# Fitting a minibinder to a response regulator's helix and loops

How does a small protein grip a surface that mixes charged side chains, exposed backbone and patches of hydrocarbon? Covering the hydrocarbon is favorable, but any polar group buried along with it gives up water and needs another partner. That is the problem posed by this site on a bacterial response regulator receiver protein.

The target sequence: MRKILIIDDSLYQRRSIRKILSQKPYEIQEATNGREGLEMLKSYQPDCVILDILMPDMDGLAFLATTQKQGETTPIIVLTADIQETTRRECQRLGASAIEYKPLSPLDSEKFLEMVERIIQSKGGAST

The starting 64-residue binder: MPRRLTLAEARAELEEIMAGVPEEEARFFIDVMLESAEDGERPERDVRRFGREQASLLRRRAAQ

The two are predicted to dock like this:
Amino acid sequence: MRKILIIDDSLYQRRSIRKILSQKPYEIQEATNGREGLEMLKSYQPDCVILDILMPDMDGLAFLATTQKQGETTPIIVLTADIQETTRRECQRLGASAIEYKPLSPLDSEKFLEMVERIIQSKGGAST
Amino acid sequence: MPRRLTLAEARAELEEIMAGVPEEEARFFIDVMLESAEDGERPERDVRRFGREQASLLRRRAAQ
Repeated sequence: MRKILIIDDSLYQRRSIRKILSQKPYEIQEATNGREGLEMLKSYQPDCVILDILMPDMDGLAFLATTQKQGETTPIIVLTADIQETTRRECQRLGASAIEYKPLSPLDSEKFLEMVERIIQSKGGAST
Repeated sequence: MPRRLTLAEARAELEEIMAGVPEEEARFFIDVMLESAEDGERPERDVRRFGREQASLLRRRAAQ
């Protein structure tokens, strides 16, 4: 069973993401800020993180920078409302596995879920 | 003293905010917003703000 960690300070955003993810048999936990997310990354050991950028206190870029410095290999998919090109470039530089934009539409849920599985499989692509 | 909206009034406002958004997407986000508010955390003001943000993002994406 795949384990997904959602890091987003908005209840409504976490609920919408969870509703889309519920189409797959994922185990899901949520963090409401970047610091809680870092702790849960260690304790929950998810297969994938879905990370918001625009958060108070520790924003998503600080989260990415911290995980990169720590050598974290868990794939991180950014899902953000921040469409600035500078933010996109920083996410790529800091090692995000993918950058997606809010809102996550129910009409695109199949494509999103296929991308999540592809990213998890590429991380776990161990040789036989 | 701020006036509380009924669920029916809140849905009608969210449907108006989501005008021009495809029906399936609008229904999805309206349902998320109303379900979350029924779980008792945040007032109708936060729901309307969230709704306007989602509608704006959907319209911007369509313009690309």

All structures and binding outcomes here are computed predictions, and none has been measured in an assay.

The site combines a target helix, running through Y12 to I20, with loops carrying A81 and K102 to D108. The binder meets it mainly with its second and third helices. Each variant is built on, and compared with, the best design so far, called the baseline.

## Where the binder meets helix and loop

For V32K, the predicted result is a large loss in binding relative to the starting design. The binder's valine rests against target R15 and S16, whereas with lysine the complex has no reliable modelled arrangement. A long, positive side chain probably fits poorly in a close space beside an arginine.

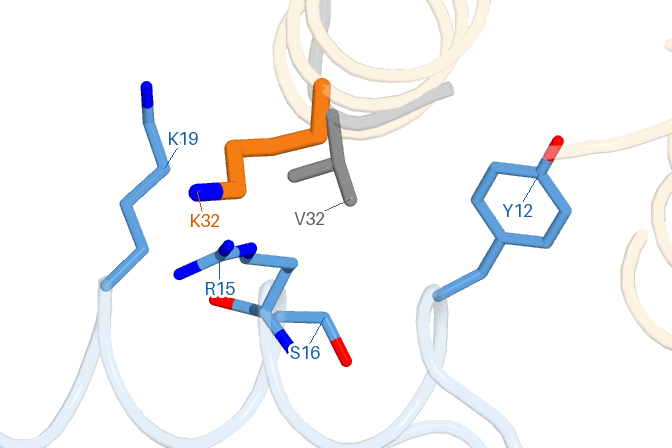
V32K laid onto the earlier design's pose near target Y12, R15, S16 and K19, with the old side chain gray, the new one orange and target residues blue. Here and below, any dashes link polar atoms that lie close in one sampled model; the text follows the consensus of the predictions, so the two can differ.

Next is L57W, and the predicted verdict is an improved binder. Leucine and tryptophan both lie against target A81, K102 and P103. The partners are unchanged, so the broad indole ring may simply cover them more fully. L57W enters the baseline.

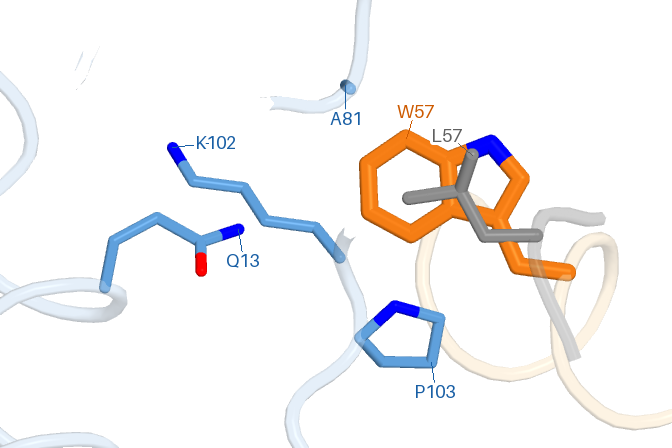
L57W beside target A81, K102 and P103.

When F28I is introduced, predicted binding is greatly weakened. The binder's phenylalanine spans target S16, K19, I20 and P106, bridging helix and loop, and the isoleucine variant yields no trustworthy placement. Isoleucine is hydrophobic too, but its short, branched shape probably cannot fill in for the ring.

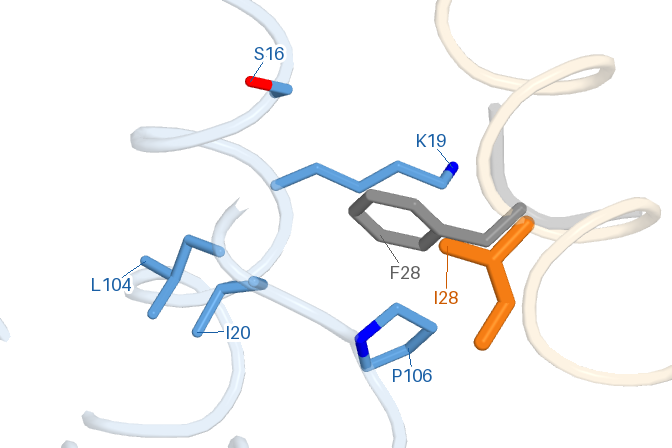
F28I laid onto the earlier design's pose near target S16, K19, I20 and P106.

With F29Y, the computed result is a gain over the baseline. Phenylalanine only grazes target S16, P103, L104 and P106. Tyrosine settles against S16 and hydrogen bonds to the L104 backbone, while binder E25 gains packing against target S105. The added hydroxyl seems to anchor a previously loose ring, and F29Y is kept.

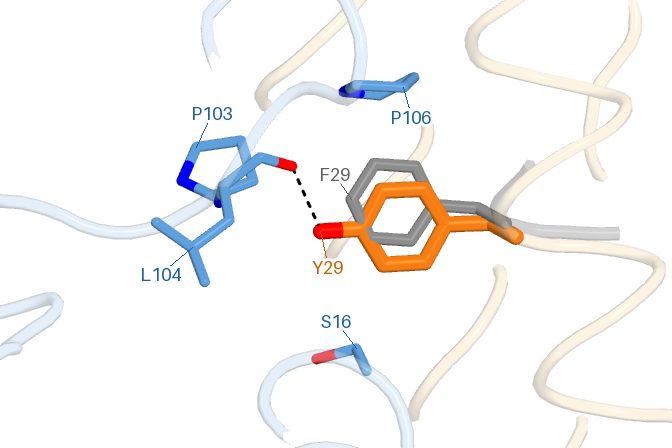
F29Y among target S16, P103, L104 and P106.

## Across the binder's two contacting helices

For E35D, the predicted verdict is an equivalent binder. Glutamate forms a salt bridge with target K19, while the shorter aspartate makes no lasting contact. The bridge apparently contributes little, as is common for ion pairs exposed to water. The baseline stands.

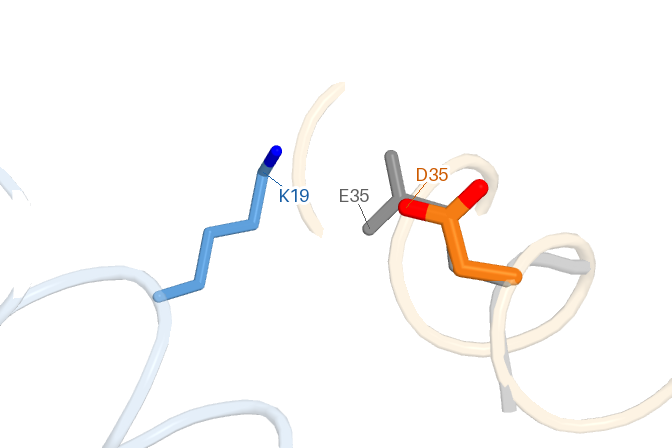
E35D near target K19.

Introducing P2S/E24A/W57Y leaves predicted binding essentially unchanged. Binder position 2 stays clear of the target, and alanine at 24 touches target L107 as glutamate did. Tyrosine at 57 keeps target P103 but gives up A81 and K102. A smaller aromatic may suffice there, though the other substitutions could mask a cost. None is kept.

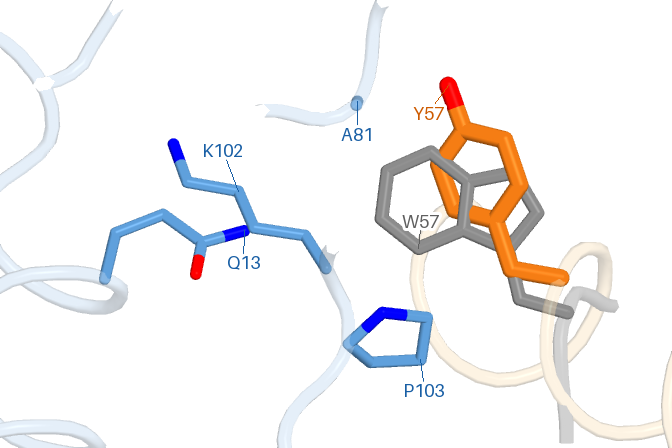
W57Y beside target A81, K102 and P103.

The F28Y/S36N/R61Y variant shows a large predicted loss, with no dependable model of the complex. In the baseline, binder F28 bridges the target's helix and loop, S36 lies against target Y12, and R61 hydrogen bonds to the backbone of target P103. All three sit in the interface, so this variant cannot assign the blame.

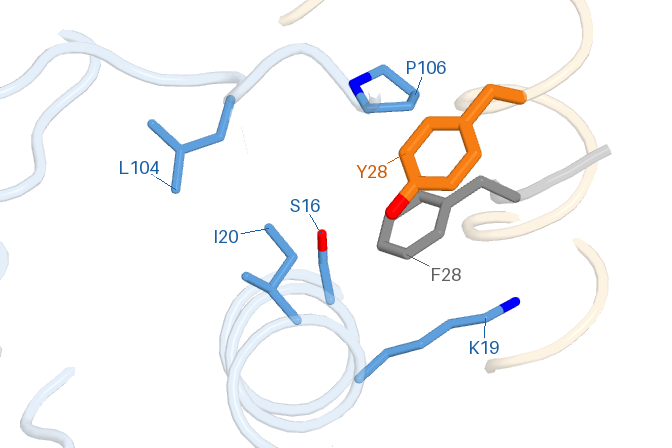
F28Y near target S16, K19, I20 and P106.

For E53Q, the computed verdict is an equivalent binder. Glutamate has no persistent target partner, and glutamine merely brushes target Q13. Removing this peripheral charge seems to matter little on its own, and the baseline is unchanged.

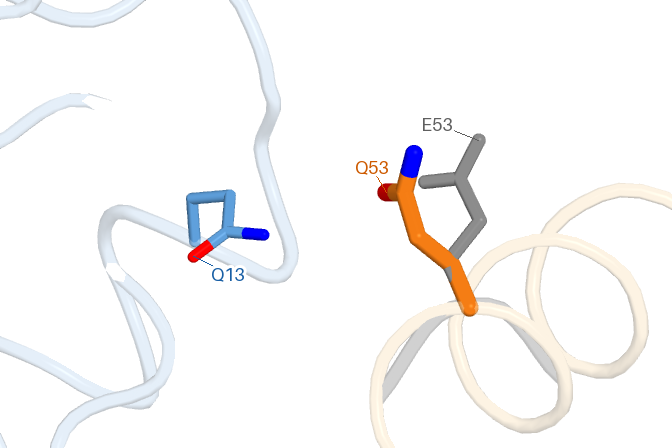
E53Q near target Q13.

When Y29D is introduced, predicted binding falls sharply. Tyrosine lies on target S16 and reaches the L104 backbone, but with aspartate no convincing complex emerges. Aspartate is probably too short for that hydrogen bond, and it puts a charge where a ring provided cover.

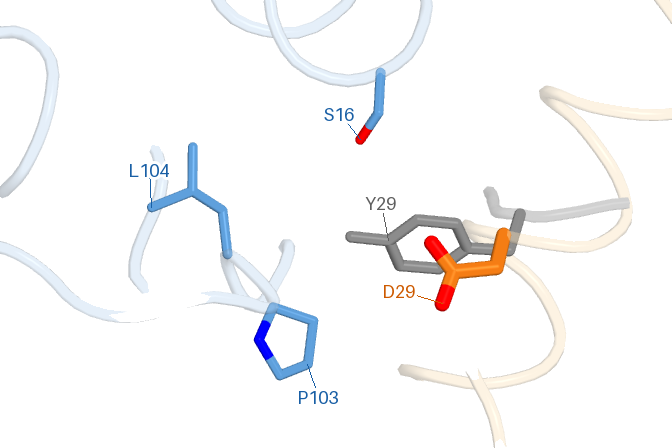
Y29D near target S16, P103 and L104.

## Around target Y12 and P103

With F50L, the modelled result is a large loss relative to the baseline. Phenylalanine lies across target Y12 and Q13, and leucine holds neither. Binder Y29, V32 and M33 now meet Y12, while V47 leaves it and E25 loses its packing on target S105. This reshuffling suggests that the ring at 50 helps set how the binder sits.

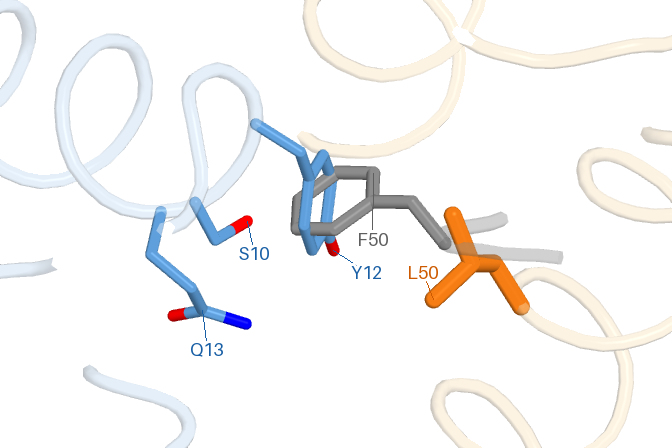
F50L near target S10, Y12 and Q13.

For V47I, the predicted verdict is an equivalent binder. Both side chains rest on target Y12, and the extra carbon appears to be tolerated without adding anything useful. Valine stays.

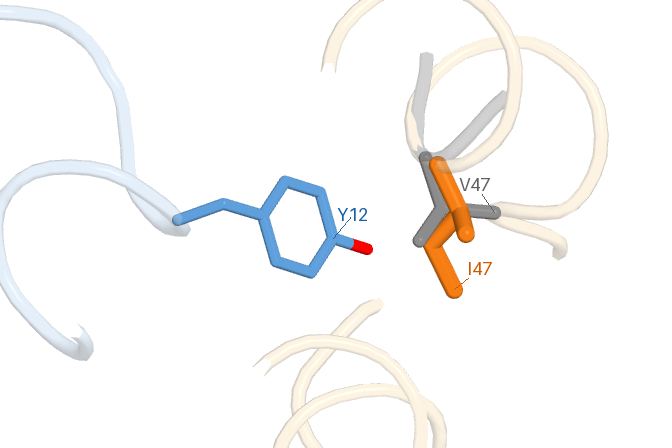
V47I beside target Y12.

Introducing Y29F/M33K/W57A weakens predicted binding. Phenylalanine at 29 lies along target P103, S105 and P106 but cannot hydrogen bond to L104. Alanine at 57 retains only target P103, and lysine at 33 leans on target Y12, which methionine only skimmed.

Elsewhere, binder Q54 and E35 gain hydrogen bonds to target Y12 and R15 respectively, while binder D39 loses a salt bridge to R15 and F50 slips off target Q13. Losing the hydroxyl and the indole is a plausible cause of the decline, though no substitution is isolated.

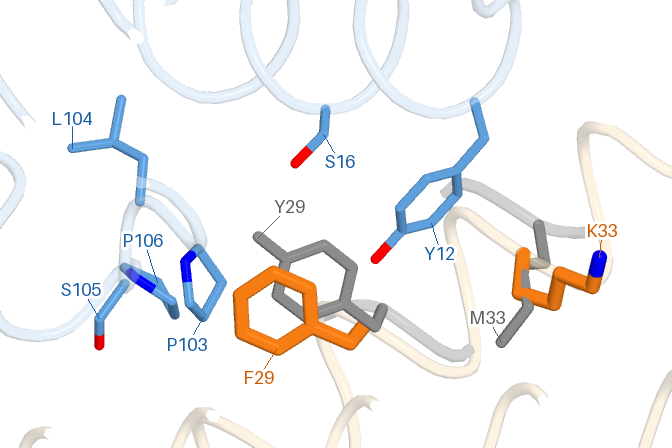
Y29F and M33K with target Y12, S16 and P103 to P106.

For Y29F/E44R/W57Q, the computed result is a loss relative to the baseline. The hydrogen bond from binder position 29 to target L104 again disappears, glutamine at 57 touches only target P103, and position 44 makes no stable contact before or after. Tyrosine at 57 also touched only P103, yet that variant held level. The difference may lie in the missing hydroxyl at 29, the missing ring at 57, or both.

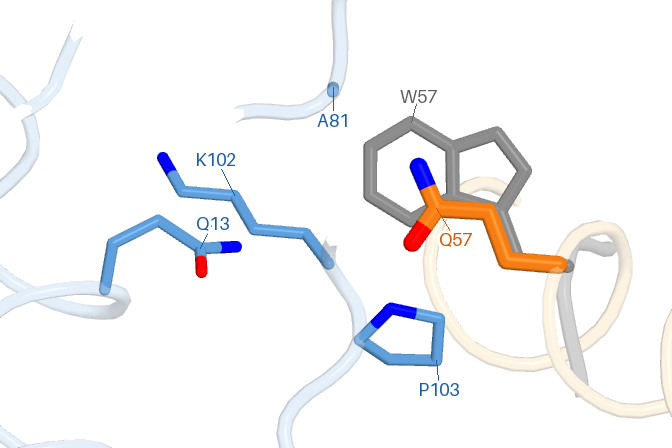
W57Q beside target A81, K102 and P103.

## Along the target helix and out to P106

For V32Q, the predicted verdict is a severely impaired binder. Valine nestles against target R15, S16 and K19, and glutamine leaves the binder's placement unresolved. Since neutral glutamine fares like lysine, charge alone is an unlikely explanation. The position seems to need something compact and nonpolar.

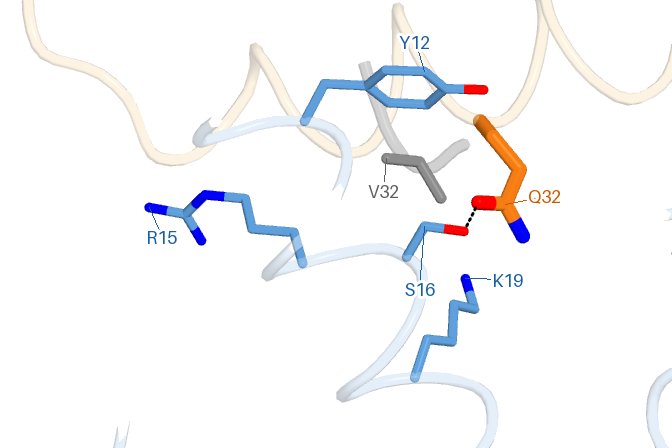
V32Q near target R15, S16 and K19.

When F28Y is introduced alone, predicted binding is greatly weakened. Tyrosine keeps the contacts with target S16, K19, I20 and P106 and even adds a hydrogen bond to the S16 backbone, so the contacts do not explain the loss. Perhaps the hydroxyl crowds the site or is costly to strip of water. This substitution could by itself account for the drop seen with F28Y/S36N/R61Y.

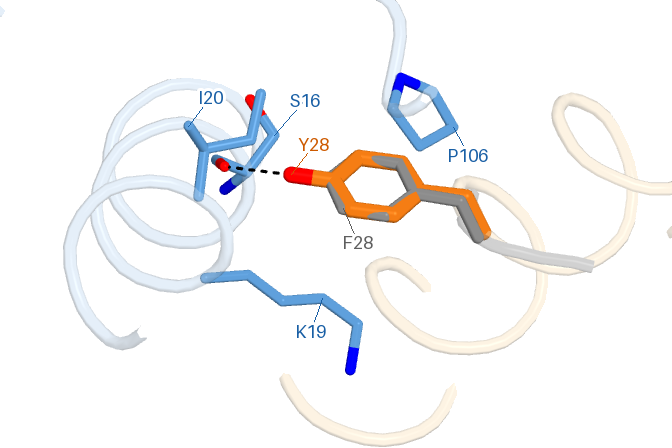
F28Y among target S16, K19, I20 and P106.

With R42V/E44Y/E53Q, the predicted result is a large gain over the baseline. The new side chains do little directly: V42 grazes target Y12, Q53 grazes target Q13, and Y44 has no regular target partner. Around them, binder D46 now lies against Y12 and hydrogen bonds to it, and M33 closes in on the same ring. Binder V47 leaves Y12, and D39 loses its salt bridge to target R15.

E53Q made no clear difference alone, which points to the other substitutions or to the combination. They may act indirectly, by reshaping the binder around Y12. All three are carried forward.

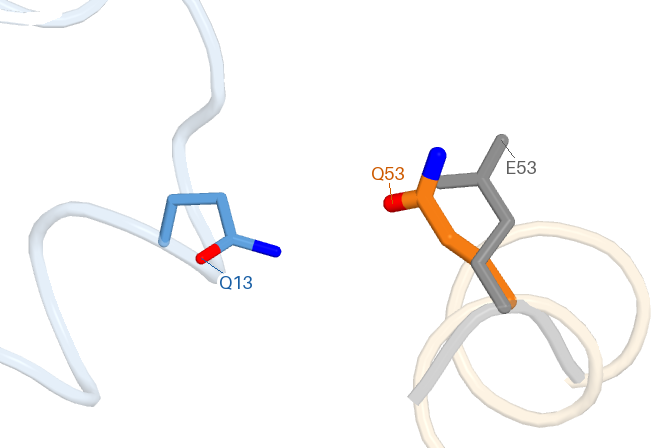
E53Q, one of this variant's three substitutions, near target Q13.

For F28L, the computed verdict is a heavily impaired binder. Leucine still reaches target K19 and P106 but loses S16 and I20. Together with the isoleucine and tyrosine results, this suggests a space closely matched to an unsubstituted phenyl ring.

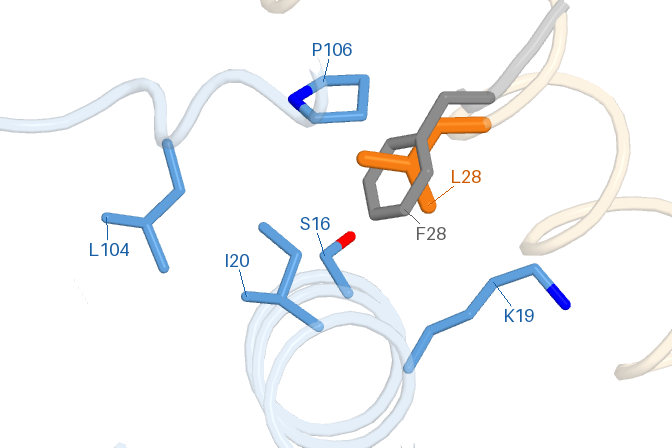
F28L among target S16, K19, I20 and P106.

Introducing E25L/D31Q/V42T sharply weakens predicted binding. Leucine at 25 keeps target P106 and L107 but loses glutamate's hydrogen bond and packing with S105. Binder positions 31 and 42 still only skim target K19 and Y12 respectively. Binder F28 also loses target S16, while Y29 picks up P103. E25L is the likeliest cause, although it is not tested alone.

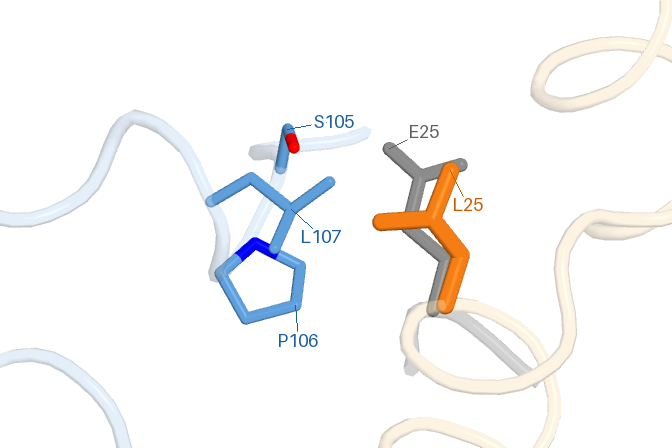
E25L beside target S105, P106 and L107.

## What this target wants

The best design carries F29Y/R42V/E44Y/E53Q/L57W. It has a confidently modelled interface and is predicted to bind far better than the start.

Its sequence: MPRRLTLAEARAELEEIMAGVPEEEARFYIDVMLESAEDGEVPYRDVRRFGRQQASWLRRRAAQ

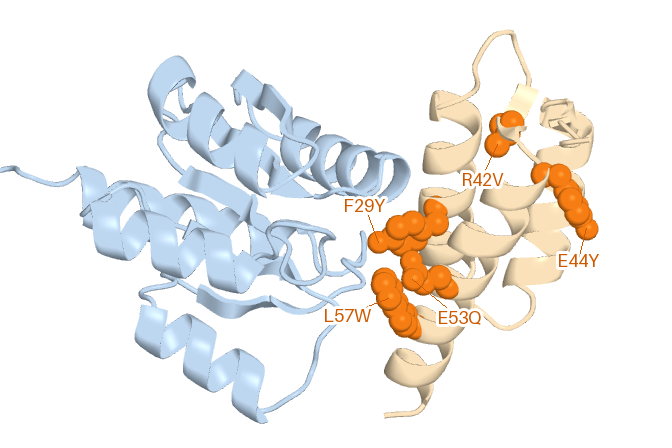
The final complex, with the target pale blue, the binder pale orange and side chains that differ from the start as orange spheres.

The predictions favor aromatic rings in the binder, each matched to its spot. They call for phenylalanine at 28 between target I20 and P106, tyrosine at 29 to reach the L104 backbone, and phenylalanine at 50 over Y12 and Q13. Against target P103, position 57 does well with tryptophan and may accept tyrosine. Position 32 is best left as compact valine.

Polar support in the favored design comes from binder E25 at target S105, D46 at Y12, and R61 at P103 and D108, though none is tested in isolation. Binder positions 35, 47 and 53 tolerate the conservative substitutions tried, and V42, Y44 and Q53 are favored as a set.

The predictions argue against long polar side chains at binder position 32, aspartate at 29, and aliphatic replacements for the rings at 28 and 50. They also warn against adding a hydroxyl just because it can form a hydrogen bond: the phenylalanine-to-tyrosine change that improves predicted binding at 29 greatly weakens it at 28.